Scientist: The target is an EVE domain-containing protein from Nocardioides, and the site is a patch of helices and adjoining loops where nonpolar side chains lie among charged ones.

The target sequence is: MHAVLLTWNPGPDDDYVWSPETWEREVVDAIEANGPVATTWGVGRHVNGIDPGDTAFLYRQGPHGRGIVARGVIRSTPWTAPHWDPERSRRGAATRVVDLELVEAVPLAEAIEVTELEMATPEFPWRKVYSSGRRTPPSVTERLLHLWRLHHDDG

The starting minibinder is: SRERERLARETHARLQALAKKLGGAYEVELDGDRISVEAVELALDEPLLFEFIQVYRNFQKSQ

Predicted structure:
Amino acid sequence: MHAVLLTWNPGPDDDYVWSPETWEREVVDAIEANGPVATTWGVGRHVNGIDPGDTAFLYRQGPHGRGIVARGVIRSTPWTAPHWDPERSRRGAATRVVDLELVEAVPLAEAIEVTELEMATPEFPWRKVYSSGRRTPPSVTERLLHLWRLHHDDG
Amino acid sequence: SRERERLARETHARLQALAKKLGGAYEVELDGDRISVEAVELALDEPLLFEFIQVYRNFQKSQ
């Protein structure tokens, strides 16, 4: 069994989907109140080996740190959508996305930080995950699920 | 602060003891009130590995 890593915090030309303030309200609190948060997420050129029912982890990147902040379930195979950036979409740009349900999330301060990921699974290049949709090998996935459960006890 | 440095020394000692039980899978460095960890090989004892990570995480969150 693999997991799909979905990256958050695109380059400096892109906006965040959520800010630190809206993340807690729109995802963490929303899951608590209303159940899974449905969204779509880019997978770039990773269009094979991603299937409905696959476990996904949202892996925050960027200057505020790298860490896993949410667990989700993939709800589609990859499909083509207009680019999320309105300027690029207006010019005809497209991207590949999956349907995603975020089922568990933590405040950003409670992320499983990249240092902890490296301690558990040093064989996986956590600091070189440059694009969304990368899959983790089964052995990495097992330890990642264990870490997630340890840090999210009521999950 | 000096209290932060004391906590770091105590945590460092605990992490070093766990790293020894884990066959030296981790190198743990203390620099003032900061702890850094490098994984030098795959740790095989999962209960001890997860205890090591929890001790590290608790220290980092207390800062």

How do the two meet?

Colleague: Structures and outcomes here are all computed, with each effect judged by a structure predictor's interface score and nothing measured in a lab. The binder's second helix lies across target Met119, Ala120, Leu147 and Leu150, with charged contacts toward either end. Two binder strands and a loop add contacts around target Met119, Pro122 and Arg143.

Scientist: The first replacement is Q60R, in the second helix, where Gln60 has no steady contact with the target. What happens?

Colleague: The modelled interface improves, and this becomes the working design. Arg60 forms a salt bridge with target Glu113, probably because it brings both reach and positive charge.

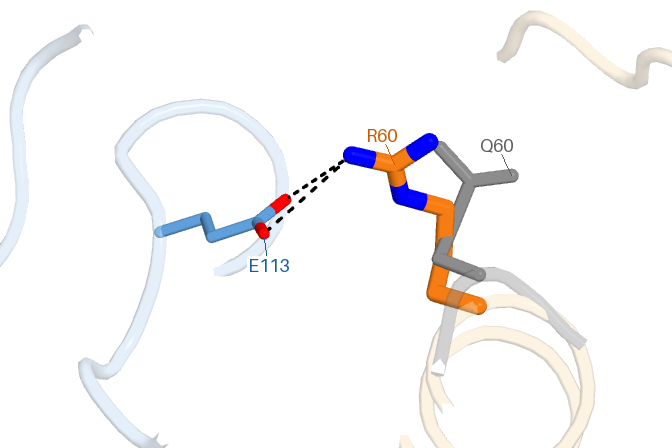
Q60R beside target Glu113, with the old side chain in gray, the new one in orange and the target in blue. Here and below, any dashes link polar atoms that lie close in one sampled model; the discussion ignores those that don't recur across predictions.

Scientist: What about A43G+Y56F? The backbone of loop residue Ala43 hydrogen-bonds to target Arg143, while helical Tyr56 rests against target Thr115, Glu116 and Met119.

Colleague: That is a large predicted loss, and the binder cannot be placed reliably. Glycine may loosen the loop, or the tyrosine hydroxyl may matter, but the effects cannot be separated.

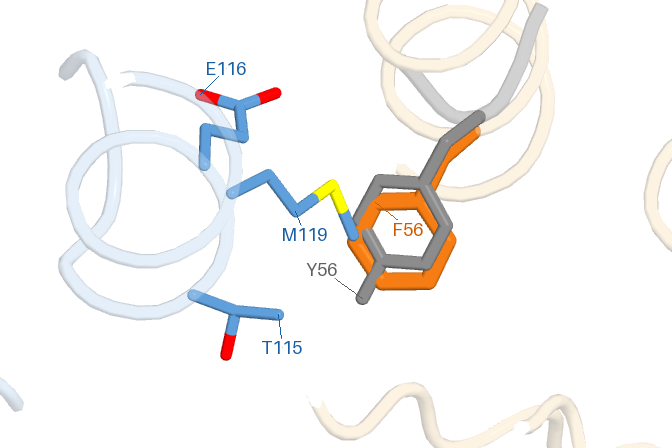
Y56F with target Thr115, Glu116 and Met119.

Scientist: I53F+Y56W changes that same tyrosine along with its helix neighbor Ile53, which touches target Glu116, Met119, Ala120 and Leu147. How does it fare?

Colleague: It underperforms badly in silico, with no dependable binding arrangement. Two enlarged side chains could crowd the middle of the interface, though either alone might be responsible.

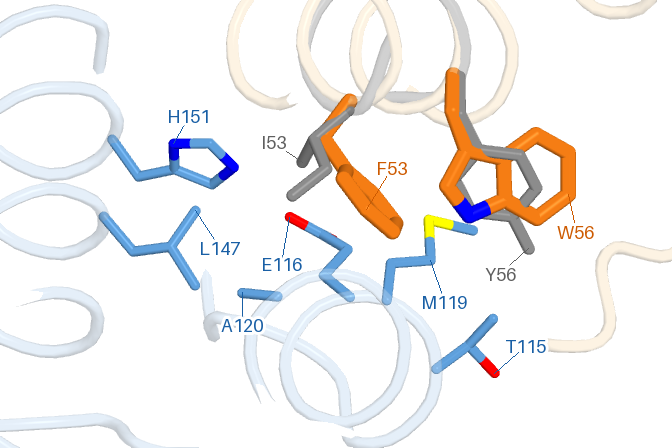
I53F+Y56W overlaid on the earlier design's pose, with target Thr115, Glu116, Met119, Ala120, Leu147 and His151.

Scientist: On the binder's second strand, Ala39 sits by target Pro122. What does A39M do?

Colleague: It is predicted to impair binding severely, and the pose becomes uncertain. There may be too little room for a long side chain here.

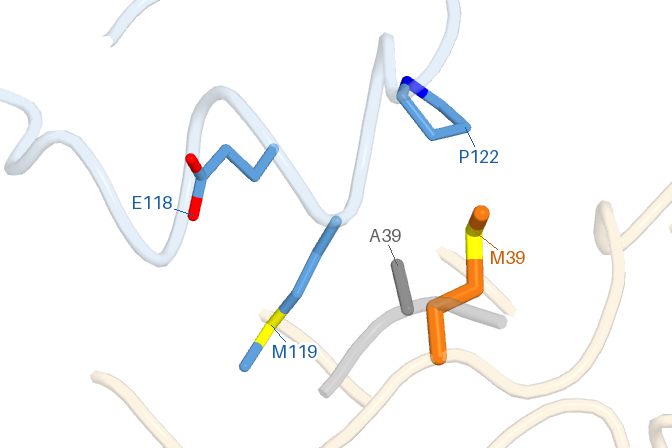
A39M with target Glu118, Met119 and Pro122.

Scientist: Phe50, in the second helix, lies against target Arg143, His146, Leu147 and Leu150. And F50L?

Colleague: The design is far inferior by the score. Leu50 keeps the two target leucines but loses Arg143 and His146, although binder Glu46 picks up a hydrogen bond to that histidine. Leucine probably covers this patch less fully than a broad aromatic ring.

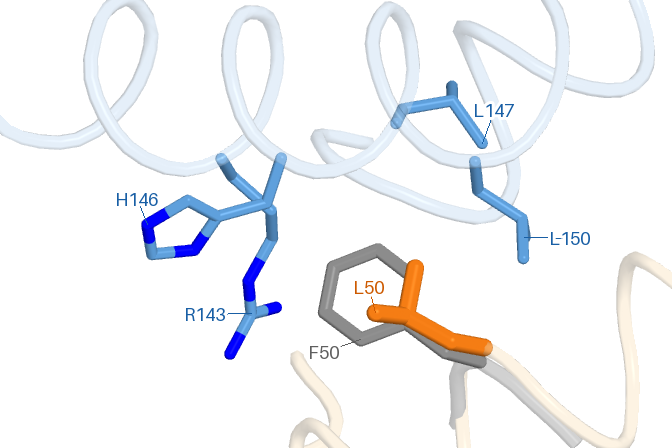
F50L with target Arg143, His146, Leu147 and Leu150.

Scientist: What of L44F, where the loop's Leu44 only grazes target Arg143?

Colleague: The modelled interface deteriorates sharply. Phe44 still just grazes that arginine, binder Phe50 loses contact with it, and binder Glu46 is no longer close to target Glu142. These small shifts don't explain so large an effect.

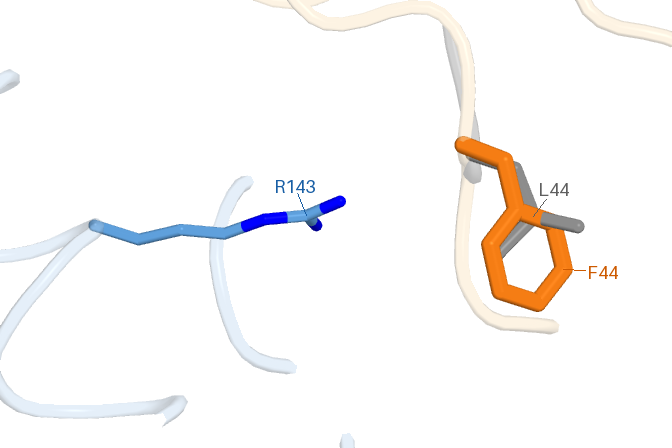
L44F beside target Arg143.

Scientist: F50Y returns to the ring that meets target Arg143, His146, Leu147 and Leu150. What is the result?

Colleague: A predicted gain, so Tyr50 joins Arg60 in the working design. It keeps target His146, Leu147 and Leu150, while both it and binder Leu49 lose contact with target Arg143. The ring preserves coverage, and its hydroxyl may suit a partly exposed edge, but no new hydrogen bond accounts for the gain.

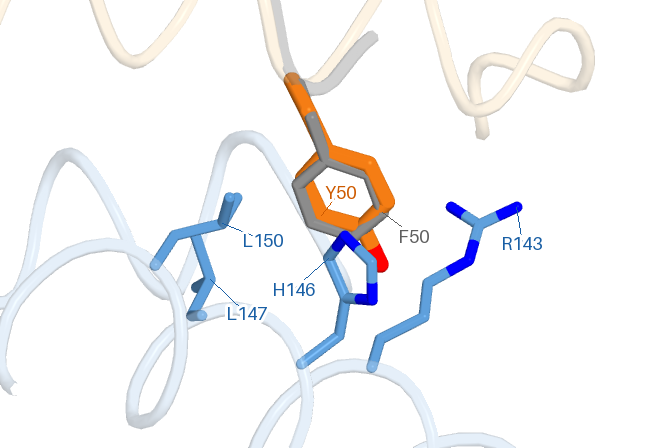
F50Y with target Arg143, His146, Leu147 and Leu150.

Scientist: In the binder's loop, Leu42 leans on target Pro122. How does L42K compare?

Colleague: It is much inferior by the score, and no trustworthy pose emerges. In this setting, lysine may fail to replace the nonpolar contact that leucine provides.

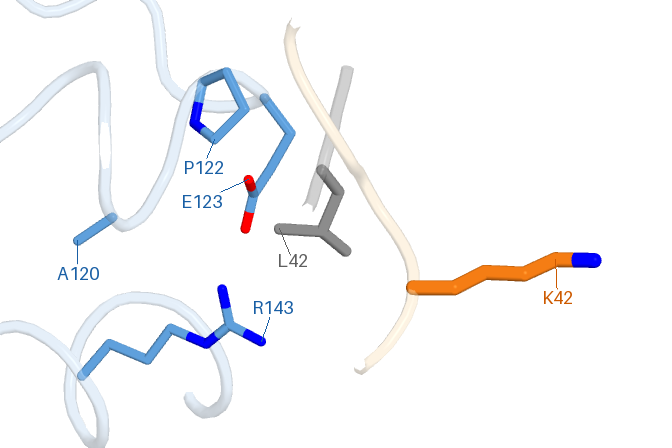
L42K overlaid on the earlier design's pose, with target Ala120, Pro122, Glu123 and Arg143.

Scientist: Helical Arg57 hydrogen-bonds to the backbone of target Glu110 and Ala111, touches His151, and lies against Glu116 in a salt bridge. What follows from R57K?

Colleague: The design underperforms in silico. Lys57 retains the salt bridge and hydrogen-bonds to target His151, but the backbone bonds disappear. Charge seems to do only part of the job, since arginine's branched tip can bond in more directions across this site.

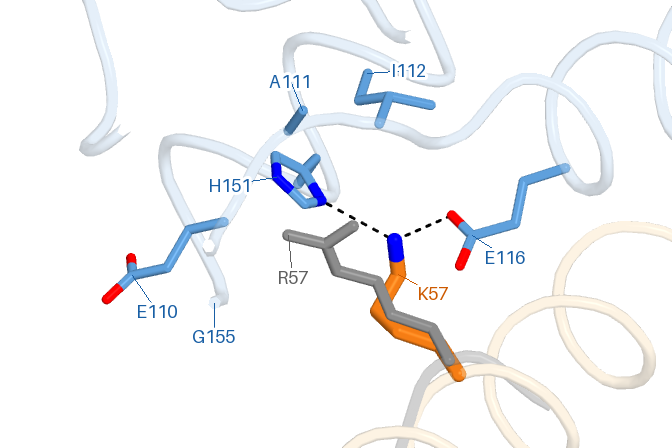
R57K with target Glu110, Ala111, Ile112, Glu116, His151 and Gly155.

Scientist: And R57T, replacing the same arginine and its contacts?

Colleague: The predicted loss is large. Thr57 touches and hydrogen-bonds to target Glu116, and binder Arg60 now forms a salt bridge with that glutamate. Short, neutral threonine apparently cannot reach the target's loop backbone or supply the charge.

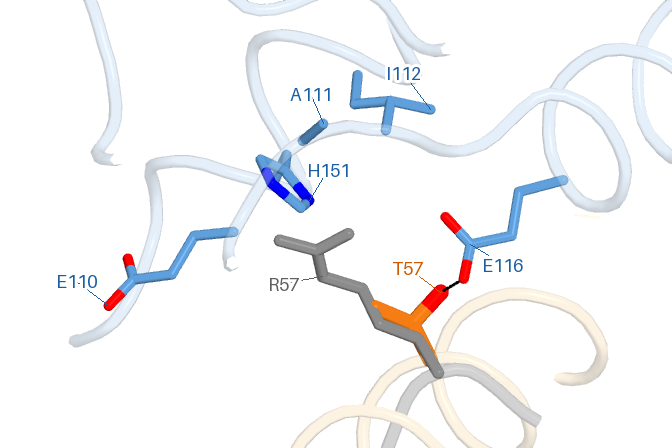
R57T with target Glu110, Ala111, Ile112, Glu116 and His151.

Scientist: Glu41, in the binder's loop, makes only glancing contact with target Pro122. What about E41M?

Colleague: The modelled interface deteriorates greatly, leaving the binder's placement unresolved. So slight a contact offers no explanation, though the glutamate might help maintain the loop's shape.

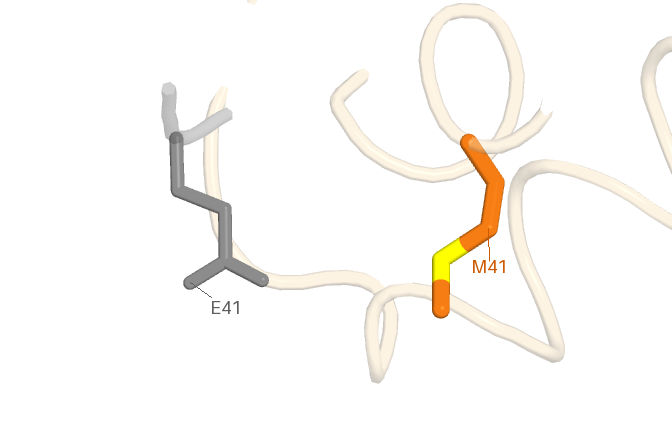
E41M overlaid on the earlier design's pose, with no target residue near enough to draw.

Scientist: R57E changes the arginine that links target Glu116 and the Glu110 and Ala111 backbone. How does that come out?

Colleague: It is predicted to impair binding greatly, and there is no reliable pose. A negative side chain would probably be repelled by those glutamates, and it cannot donate arginine's hydrogen bonds.

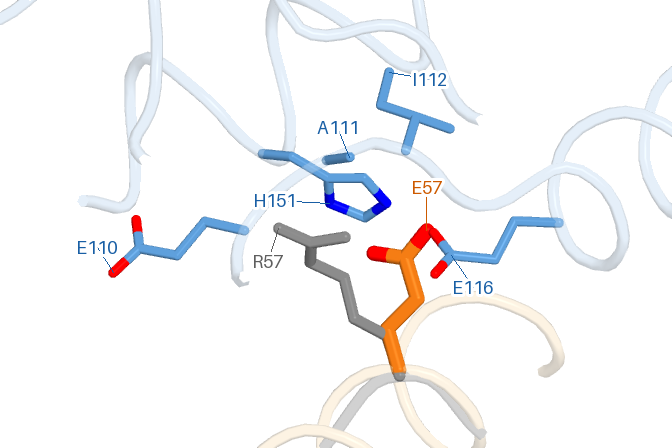
R57E overlaid on the earlier design's pose, with target Glu110, Ala111, Ile112, Glu116 and His151.

Scientist: Val37, on the second strand, touches target Met119. What does V37M give?

Colleague: A steep predicted loss, without a settled pose. Compact, branched valine suits a strand and probably fits against Met119 better than a long, flexible chain.

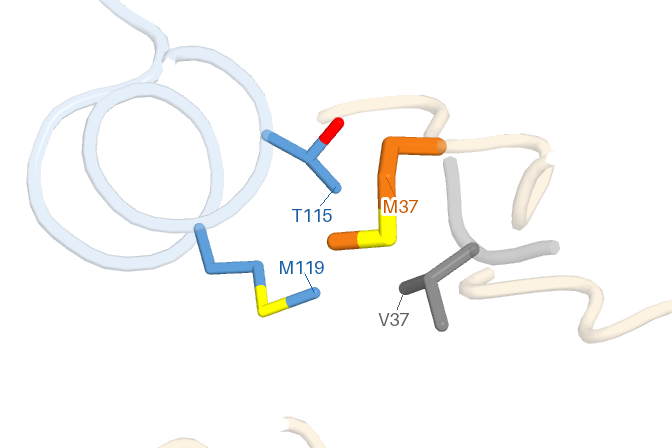
V37M overlaid on the earlier design's pose, with target Thr115 and Met119.

Scientist: In the working design, nearby Ala39 lightly brushes target Glu118, Met119 and Pro122. And A39L?

Colleague: That design is far inferior by the score, and its docking is uncertain. As with methionine, the side chain may project too far.

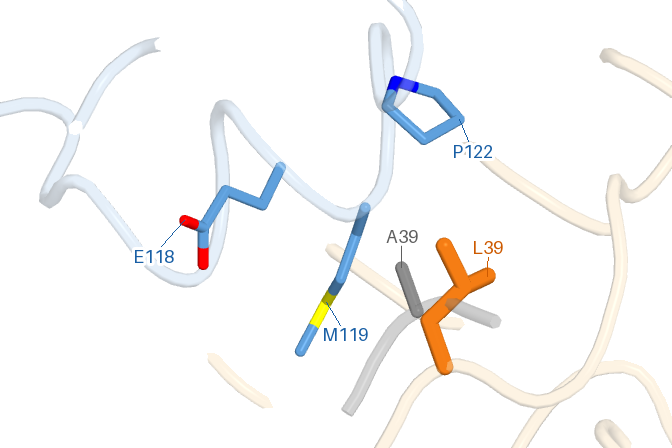
A39L with target Glu118, Met119 and Pro122.

Scientist: How about A43L, at the loop alanine whose backbone bonds to target Arg143?

Colleague: It underperforms heavily in silico, with no convincing placement. Leucine could make the same backbone bond in principle, so its bulk may be keeping the loop from seating.

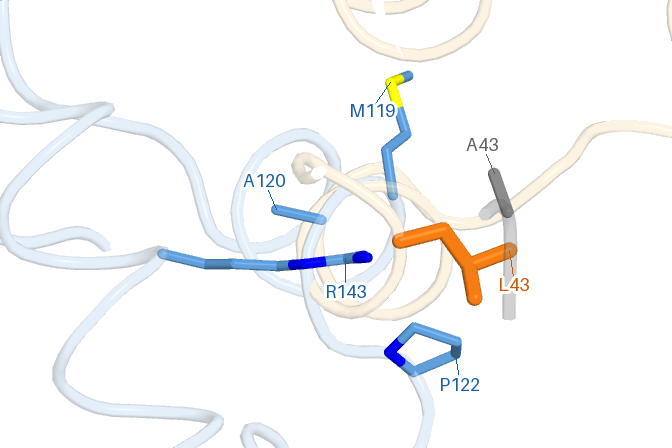
A43L overlaid on the earlier design's pose, with target Met119, Ala120, Pro122 and Arg143.

Scientist: Take Y26F+L42K. Tyr26, on the first strand, touches target Met119 and hydrogen-bonds to its backbone, while Leu42 rests on target Pro122.

Colleague: The modelled interface deteriorates markedly. Phe26 still touches Met119 but has no hydroxyl for the bond. Lys42 forms a salt bridge with target Glu123 while approaching the like charge of target Arg143. The missing bond may hurt, but L42K alone already gives a large loss.

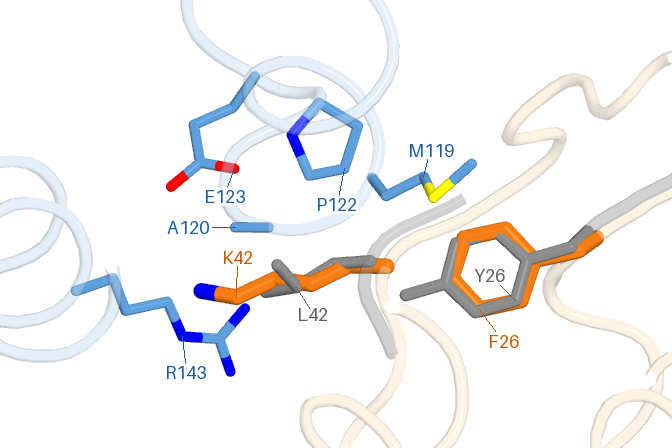
Y26F+L42K with target Met119, Ala120, Pro122, Glu123 and Arg143.

Scientist: Loop residue Glu41 grazes target Pro122, and helical Tyr50 covers target His146, Leu147 and Leu150. How does E41F+Y50H fare?

Colleague: It is a large predicted loss. Phe41 still only grazes Pro122, His50 loses Leu147, and binder Glu46 loses its salt bridge with target Arg143. A smaller, more polar ring may cover the patch poorly, but E41M alone is also costly, so neither replacement can be singled out.

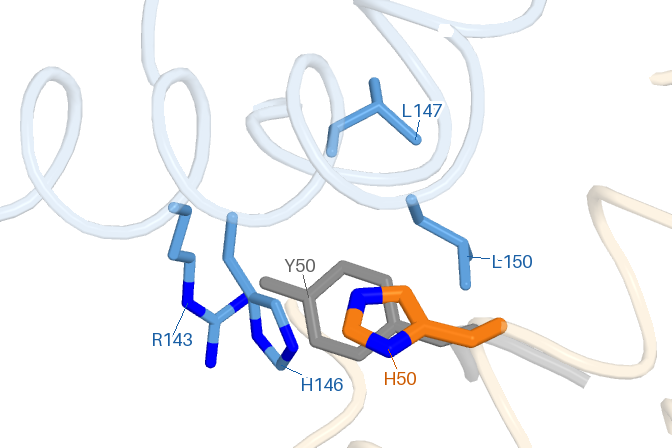
Y50H with target Arg143, His146, Leu147 and Leu150.

Scientist: What about A39P+L42K? Ala39, on the second strand, skims target Glu118, Met119 and Pro122, and the loop's Leu42 rests on that same proline.

Colleague: This outperforms the working design in silico, and both replacements are kept alongside Arg60 and Tyr50. Pro39 settles against target Glu118 and Met119. Lys42 lies along target Pro122, Glu123 and Arg143, forming a salt bridge with the glutamate despite the arginine's like charge. Binder Tyr56 loses target Thr115.

Since L42K alone is a large predicted loss in the same background, Pro39 makes the difference when lysine is present. Its compact ring may fit where longer chains don't and restrain the backbone leading into the loop. Whether it helps without Lys42 is untested.

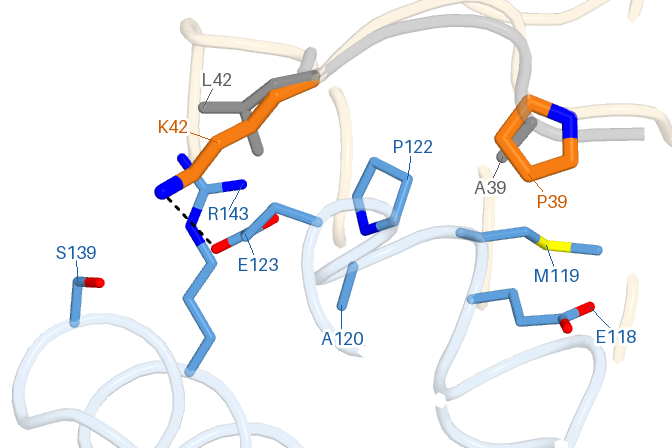
A39P+L42K with target Glu118, Met119, Ala120, Pro122, Glu123, Ser139 and Arg143.

Scientist: Which design is best overall?

Colleague: Q60R+F50Y+A39P+L42K, which is far superior to the start by the score and has a confidently predicted interface.

Its sequence is: SRERERLARETHARLQALAKKLGGAYEVELDGDRISVEPVEKALDEPLLYEFIQVYRNFRKSQ

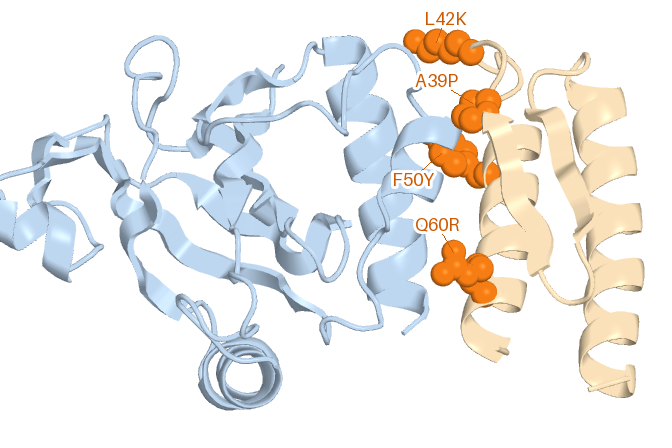
The whole final complex, with the target in pale blue, the binder in pale orange and the side chains that differ from the start as orange spheres.

Scientist: What does this target want from a binder?

Colleague: The predictions favor a close nonpolar fit around target Met119, supplied by binder Tyr26, Val37, Pro39, Phe52, Ile53 and Tyr56. Over target His146, Leu147 and Leu150, they favor a broad aromatic ring at binder position 50, with tyrosine the best tried. The acidic patch suits arginines, with binder Arg57 reaching target Glu116 and the loop backbone, and Arg60 pairing with target Glu113. Binder Ala43 and Glu46 hold target Arg143, and binder Lys42 is favored only alongside Pro39.

They disfavor long side chains at binder positions 37, 39 and 43, and shortening Arg57 or reversing its charge. Even the loop's Glu41 and Leu44, which hardly meet the target, score better left as they are.